# Mutating a minibinder against a Bacillota RNA-binding protein

The target is an RNA-binding protein from Bacillota.

Target sequence: MESSLKIGQLVCSKRGRDRGRFYLVLEIINETFVYLVDGEKRRMENPKPKNVKHLKAYPMVAENLASQWEAGQYSGNSEIRRVIAEFKQTLLNQESETRG

Starting binder: MRERILRKLSAMERRIDELAQMGASERTLADLRALKRQVQAQRRSGDYSTAGAFAVHGLRVQLVHLIYQVRDDVARAAQ

Computed backbone of the complex, before any changes:
């Protein structure tokens, strides 16, 4: 189930003060470290560094944001917030009672 | 890691050049030129270690701030 993280991928922190918080992957530094944003406390101006082993990865990827970020277009804090909220709603709709 | 760093540096340099064409103030143009010099210096350093990757991230954050500064300049000029 574990795969390499992608730019724009939804992740959730498994450790630390931010345990349970959701982010999108803004930047991949190497196989160990990434930078995360949530458009709120960890905005484009101050991304959060995190060890990938402390993250749970989800299959959703914010493809439009990822394309923008890879092209050097680094705006989008309000869109980051919107996309994370939409992904979280999708997860709630897919909760275990519908999957058995 | 070397390819990822070089790709990021190239993307930043291209974005800086684009921003310089959008009607920014003279102060912001000076800041863009200074950041471009730092990007070029980072490329010349050849630092592809983890420390180099974090340094490149620092330049990316500076670019984000300048993007907002350019937008503010352009909005003011449209008044």
């Amino acid at each position: 189930m574990e795969s390499s993280l992608k730019i724009g991928q939804l992740v959730c922190s498994k450790r630390g003060r931010d345990r349970g918080r959701f982010y999108l992957v803004l930047e991949i530094i190497n196989e160990t470290f990434v930078y995360l944003v949530d458009g709120e406390k960890r905005r484009m101006e101050n991304p959060k560094p995190k060890n990938v082993k402390h993250l749970k990865a989800y299959p959703m990827v914010a493809e439009n944001l990822a394309s923008q970020w890879e092209a050097g277009q680094y705006s989008g804090n309000s869109e980051i917030r919107r996309v994370i909220a939409e992904f979280k709603q999708t997860l709630l709709n897919q909760e275990s009672e519908t999957r058995g | 890691m070397r390819e990822r760093i070089l790709r990021k540096l190239s993307a930043m340099e291209r974005r800086i050049d684009e921003l310089a064409q959008m009607g920014a103030s003279e102060r912001t143009l000076a800041d863009l030129r200074a950041l471009k010099r730092q990007v070029q210096a980072q490329r010349r350093s050849g630092d592809y270690s983890t420390a180099g990757a974090f340094a490149v991230h620092g330049l990316r954050v500076q670019l984000v701030h300048l993007i907002y500064q350019v937008r503010d300049d352009v909005a003011r000029a449209a008044q």

Every structure and binding change here comes from a model's prediction of the interface, and none has been measured.

## R60->P

R60->P, in the binder's third helix, is predicted to impair binding severely. The arginine lies against target L26, E27 and Y74, forming a salt bridge to E27 and a hydrogen bond to Y74. With proline, the model cannot place the binder reliably. Proline offers neither interaction and lacks the backbone NH that a helix relies on, so it may also distort the binding surface.

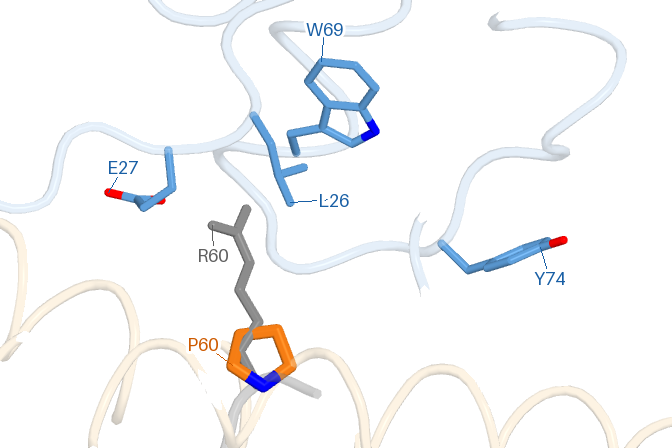
R60->P, with the old side chain in gray, the new one in orange, and target L26, E27, W69 and Y74 in blue. In every panel, a dashed line is a polar contact in that particular model; the discussion ignores those that don't recur across predictions.

## H57->V and R60->M

Together, H57->V and R60->M in helix 3 are expected to enhance affinity, and this candidate becomes the parent for further mutations. V57 keeps the histidine's packing against target E27 and Y35, without its hydrogen bond. M60 drops the arginine's polar interactions but still rests on target L26 and Y74.

Elsewhere, binder A53 and V61 gain contacts, while binder R4 and K8 lose theirs with target I28. Nonpolar side chains may suit this partly hydrophobic patch, though this candidate cannot separate the two mutations.

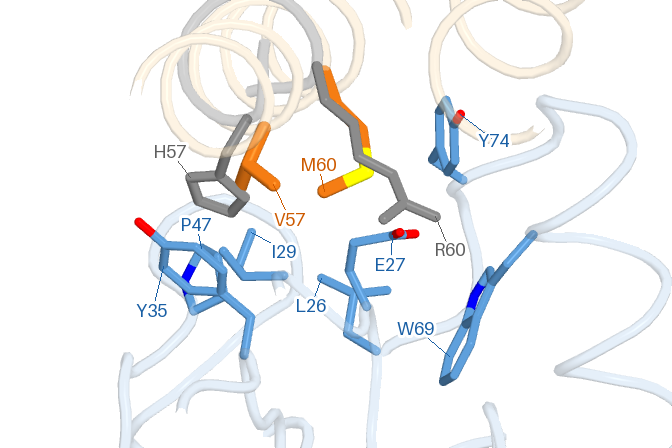
H57->V and R60->M among target residues including L26, E27, Y35 and Y74.

## M22->E

With M22->E in helix 1, the design is predicted to bind better, so the mutation is kept. Neither residue touches the target consistently, and the contacts do not explain the gain.

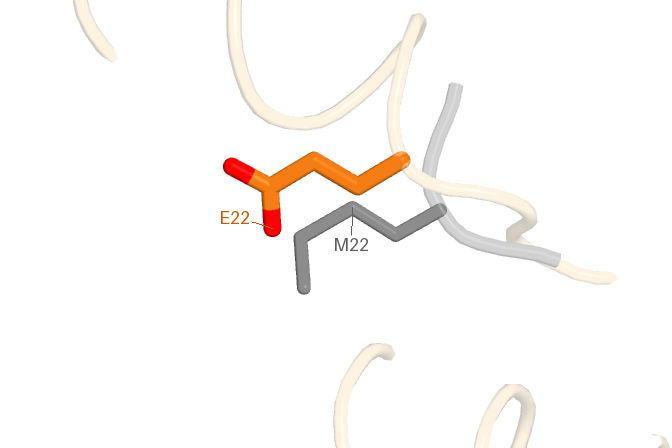
M22->E, with no target residue near enough to be drawn.

## R4->M and A53->L

Combining R4->M in helix 1 with A53->L in helix 3 makes the design far less likely to bind, by the model. In the parent, R4 forms a salt bridge with target E2 and touches target I28, while A53 sits against target I29. The candidate has no dependable bound structure. Lost charge pairing, crowding by leucine, or both could be responsible.

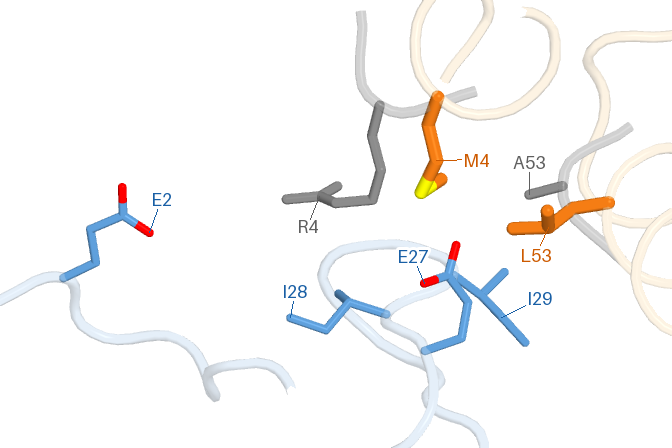
R4->M and A53->L beside target E2, E27, I28 and I29.

## M60->R and H65->Y

The helix 3 pair M60->R and H65->Y is expected to reduce affinity sharply. R60 trades methionine's packing on target L26 and Y74 for a salt bridge to target E27. Y65 leans on target E45, as the histidine does. Target Y74 also loses binder L63 and picks up binder Y68, so disturbed packing around that ring is a plausible cause.

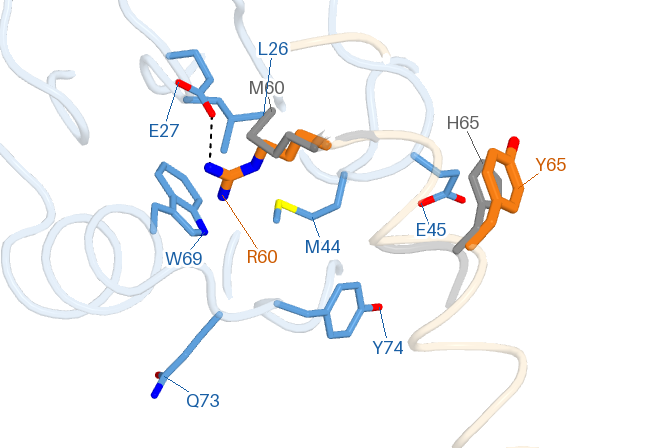
M60->R and H65->Y with target residues including L26, E27, E45 and Y74.

## M60->R

On its own, M60->R is predicted to bind worse than the parent. Arginine pairs with target E27 and touches target Y74, but loses target L26. The salt bridge apparently does not repay the cost of putting a charge where methionine packs. This predicted loss is smaller than the previous candidate's, suggesting that H65->Y adds harm in that pair.

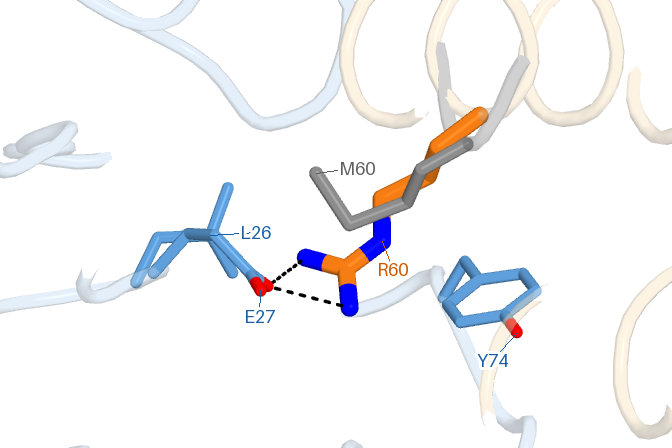
M60->R next to target L26, E27 and Y74.

## F54->I

F54->I in helix 3 leaves predicted binding about the same, and the parent keeps F54. The phenylalanine spans target I29, F33 and Y35, whereas isoleucine reaches only I29. Hydrophobic contact with I29 may be most of what this position needs.

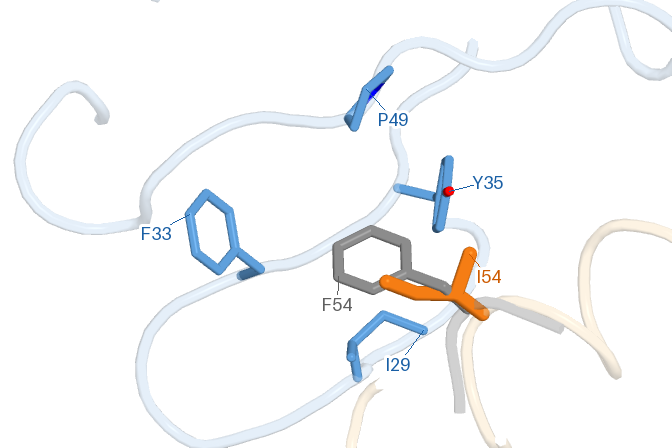
F54->I with target I29, F33, Y35 and P49.

## K8->N

Expected affinity hardly moves with K8->N in helix 1, which is not adopted. Lysine's salt bridge to target E27 becomes a hydrogen bond, and binder M60 slips off target L26. A neutral hydrogen-bond donor seems able to stand in for the charge.

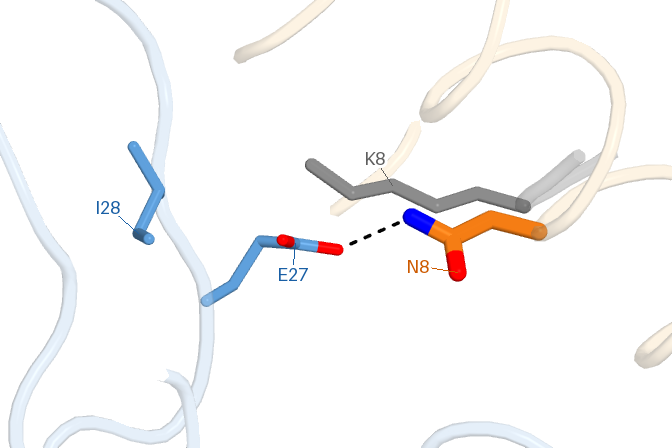
K8->N beside target E27 and I28.

## V57->Y and R71->V

The candidate carrying V57->Y and R71->V, both in helix 3, is predicted to bind much worse. In the parent, V57 fits against target E27 and Y35, and R71 just grazes target S75. The model finds no convincing placement for the mutant. Tyrosine may be too bulky for valine's space, but either mutation could contribute.

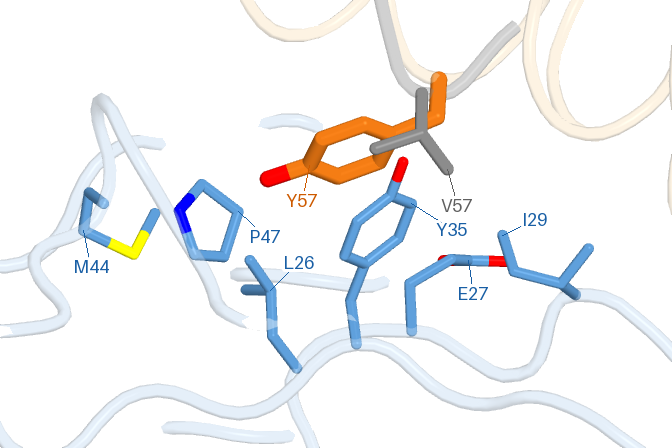
V57->Y among target residues including E27, I29 and Y35.

## R15->L

R15->L in helix 1 is expected to reduce affinity. Arginine lies against G72 in a target loop, while leucine only brushes target G72 and Y74. The shorter side chain probably lacks the reach to cover this loop.

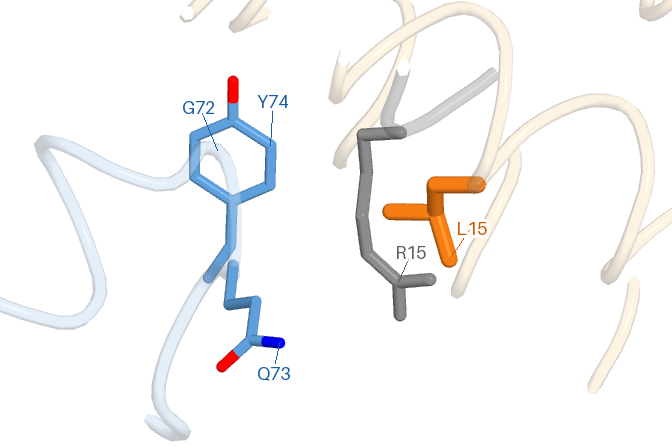
R15->L near target G72, Q73 and Y74.

## R4->K and M60->N

Pairing R4->K with M60->N is predicted to impair binding greatly. K4 forms a salt bridge to target E27 instead of E2 and hydrogen-bonds to the backbone of target I28. N60 makes no lasting contact, and binder L63 loses target Y74. A short, polar residue at 60 plausibly leaves the hydrophobic patch uncovered, though the lysine's share is unknown.

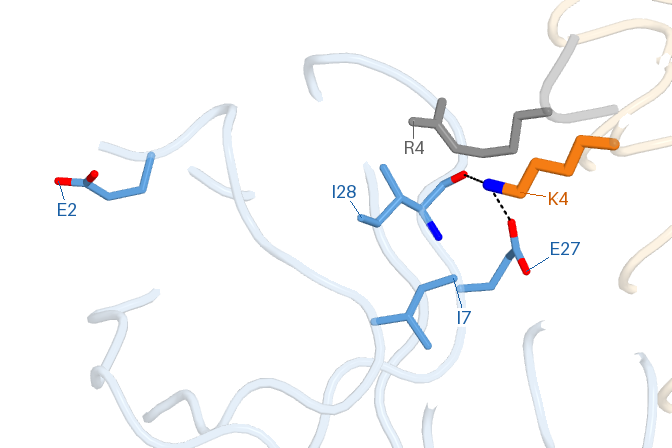
R4->K with target E2, I7, E27 and I28.

## K8->V

By the model, K8->V makes binding far less likely. Lysine's salt bridge to target E27 is gone, and no reliable complex emerges. Unlike asparagine, valine has no side-chain donor to offer the glutamate, which may explain why the two neutral replacements fare so differently.

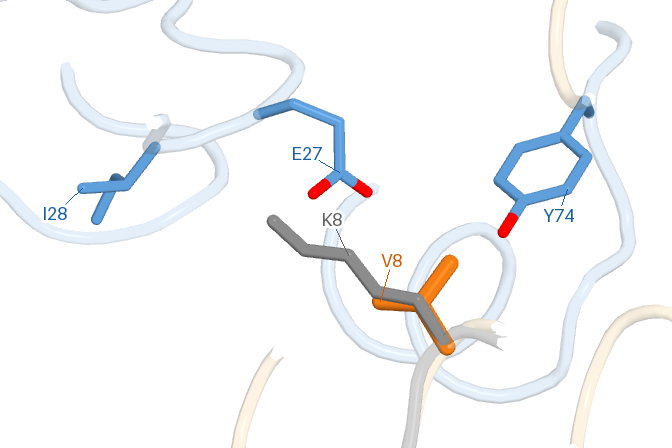
K8->V laid onto the parent's pose, with target E27, I28 and Y74.

## R71->L

The design is predicted to bind worse with R71->L, late in helix 3. Arginine's glancing contact with target S75 disappears, while binder M1 gains one with target I29. Such small contact changes do not readily explain the result.

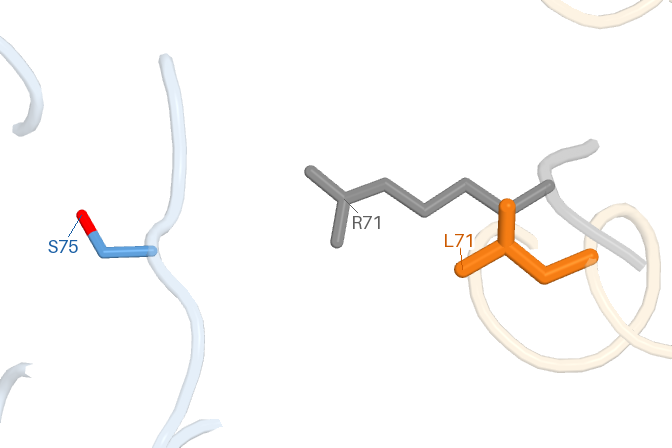
R71->L near target S75.

## K8->R

K8->R is expected to enhance affinity and joins the parent. Arginine preserves the salt bridge to target E27 and also packs against that residue, although binder M60 loses touch with target L26. Its longer reach and broad guanidinium group may engage the glutamate more fully than lysine can.

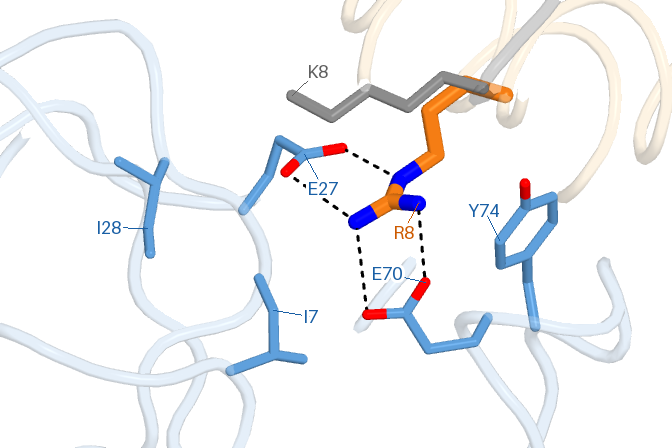
K8->R among target residues including E27, I28 and E70.

## F54->Y

The model sees little difference in binding with F54->Y, so the parent stands. Tyrosine retains target I29 and Y35 but loses F33. Binder R4 and M60 regain target I28 and L26, respectively. As with isoleucine, the position appears tolerant provided it still covers I29.

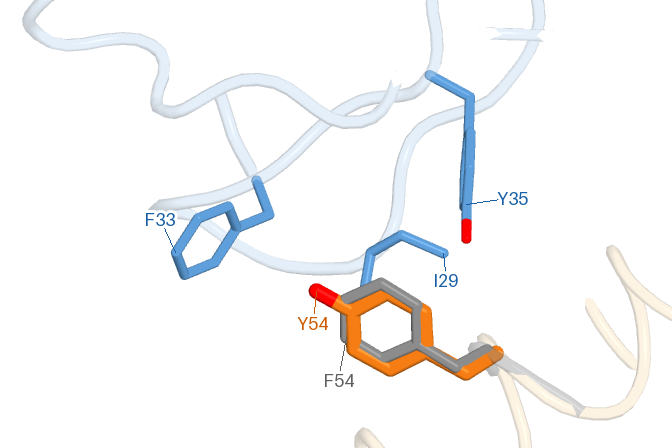
F54->Y beside target I29, F33 and Y35.

## V57->I

V57->I is predicted to impair binding. Isoleucine keeps target E27 and Y35 and adds I29, and binder M60 regains target L26. However, binder R4 loses its salt bridge to target E2, and binder F54 leaves target F33. One extra carbon may be enough to shift the neighboring contacts.

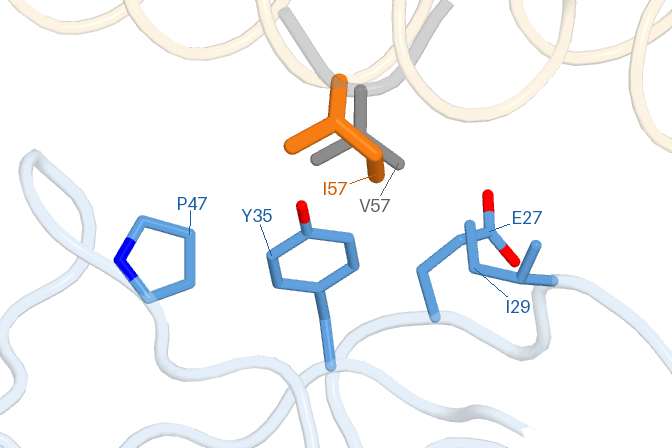
V57->I with target E27, I29, Y35 and P47.

## I67->W

With I67->W in helix 3, the model rates the design less likely to bind. A faint contact with target Y74 gives way to a faint one with target S75. Binder Y68 gains a hydrogen bond to target E45, but binder M12 loses target Y74. The large ring seems to disturb existing packing while adding little of its own.

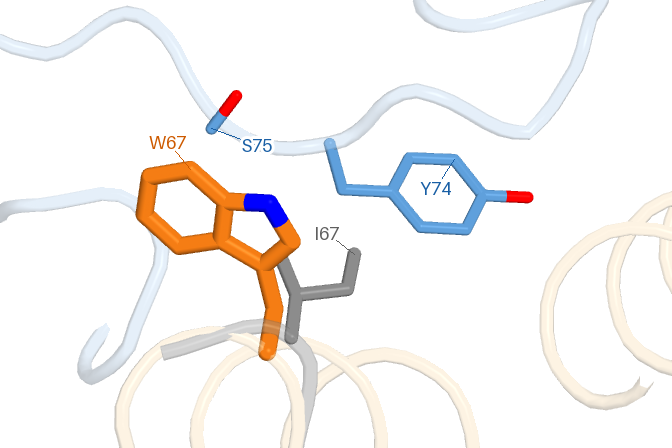
I67->W near target Y74 and S75.

## M1->K

M1->K, at the binder's N-terminus, has essentially no effect on predicted affinity and is not kept. Methionine touches target N30 and makes a backbone hydrogen bond to target E2, while lysine holds no consistent contact. These terminal interactions appear dispensable.

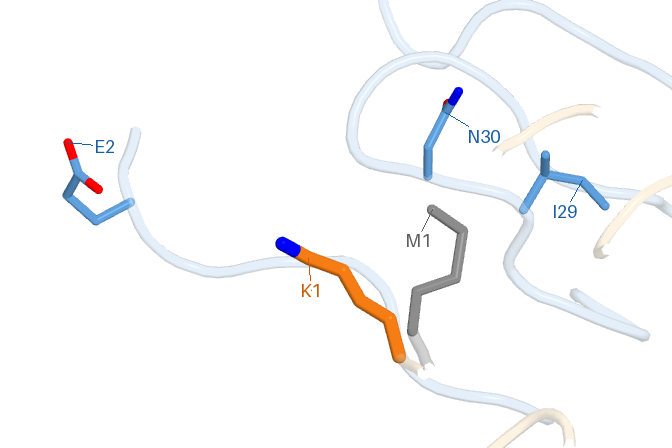
M1->K with target E2, I29 and N30.

## R8->E

R8->E is expected to reduce affinity drastically. The parent's arginine packs and pairs with target E27, whereas glutamate leaves the model without a trustworthy binding arrangement. Repulsion between the two carboxylates is the likely reason.

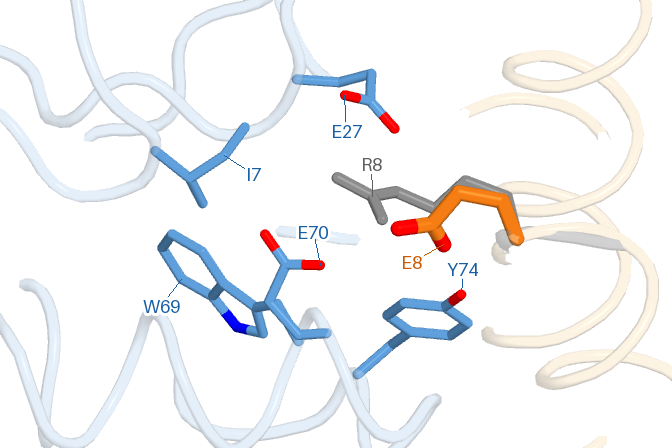
R8->E laid onto the parent's pose, with target residues including E27, W69 and E70.

## The resulting design

The best design carries K8->R, M22->E, H57->V and R60->M. It is predicted to bind far better than the starting binder, and the model is confident in its interface.

Final sequence: MRERILRRLSAMERRIDELAQEGASERTLADLRALKRQVQAQRRSGDYSTAGAFAVVGLMVQLVHLIYQVRDDVARAAQ

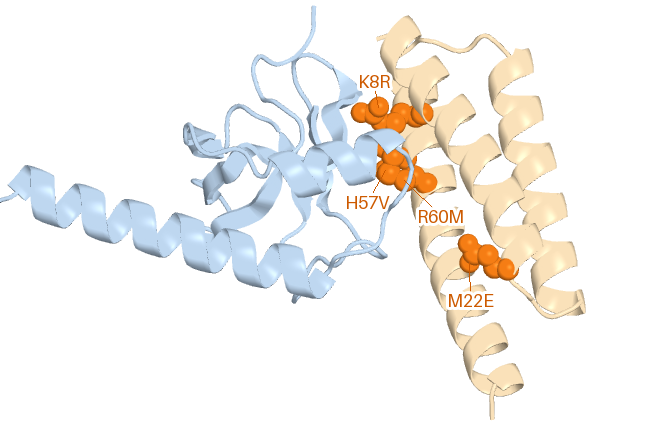
The whole final complex, with the target in pale blue, the binder in pale orange, and side chains that differ from the start as orange spheres.

## What this target wants from a binder

The predictions favor a largely nonpolar face on helix 3. Binder M60, L63 and V64, joined by M12 from helix 1, gather around target Y74. At 60, methionine is preferred to arginine, even though arginine makes a salt bridge. At 57, compact valine suits the space against target E27 and Y35 better than isoleucine. Position 54 accepts phenylalanine, tyrosine or isoleucine, all of which cover target I29.

Helix 1 supplies the favored charge pairing. Position 8 appears to need a hydrogen-bond donor for target E27, with arginine best and lysine or asparagine workable. The model also prefers arginine over leucine at 15 and 71, and glutamate over methionine at 22, away from the interface. Binder R4, T50 and Y68 make polar contacts with target E2, N30 and N77, respectively, but none is tested alone.

The predictions argue against valine or glutamate at 8, proline at 60, and extra bulk at 57 or 67. They also caution against judging a mutation by the contacts it adds, since a new contact can come with losses elsewhere in the interface.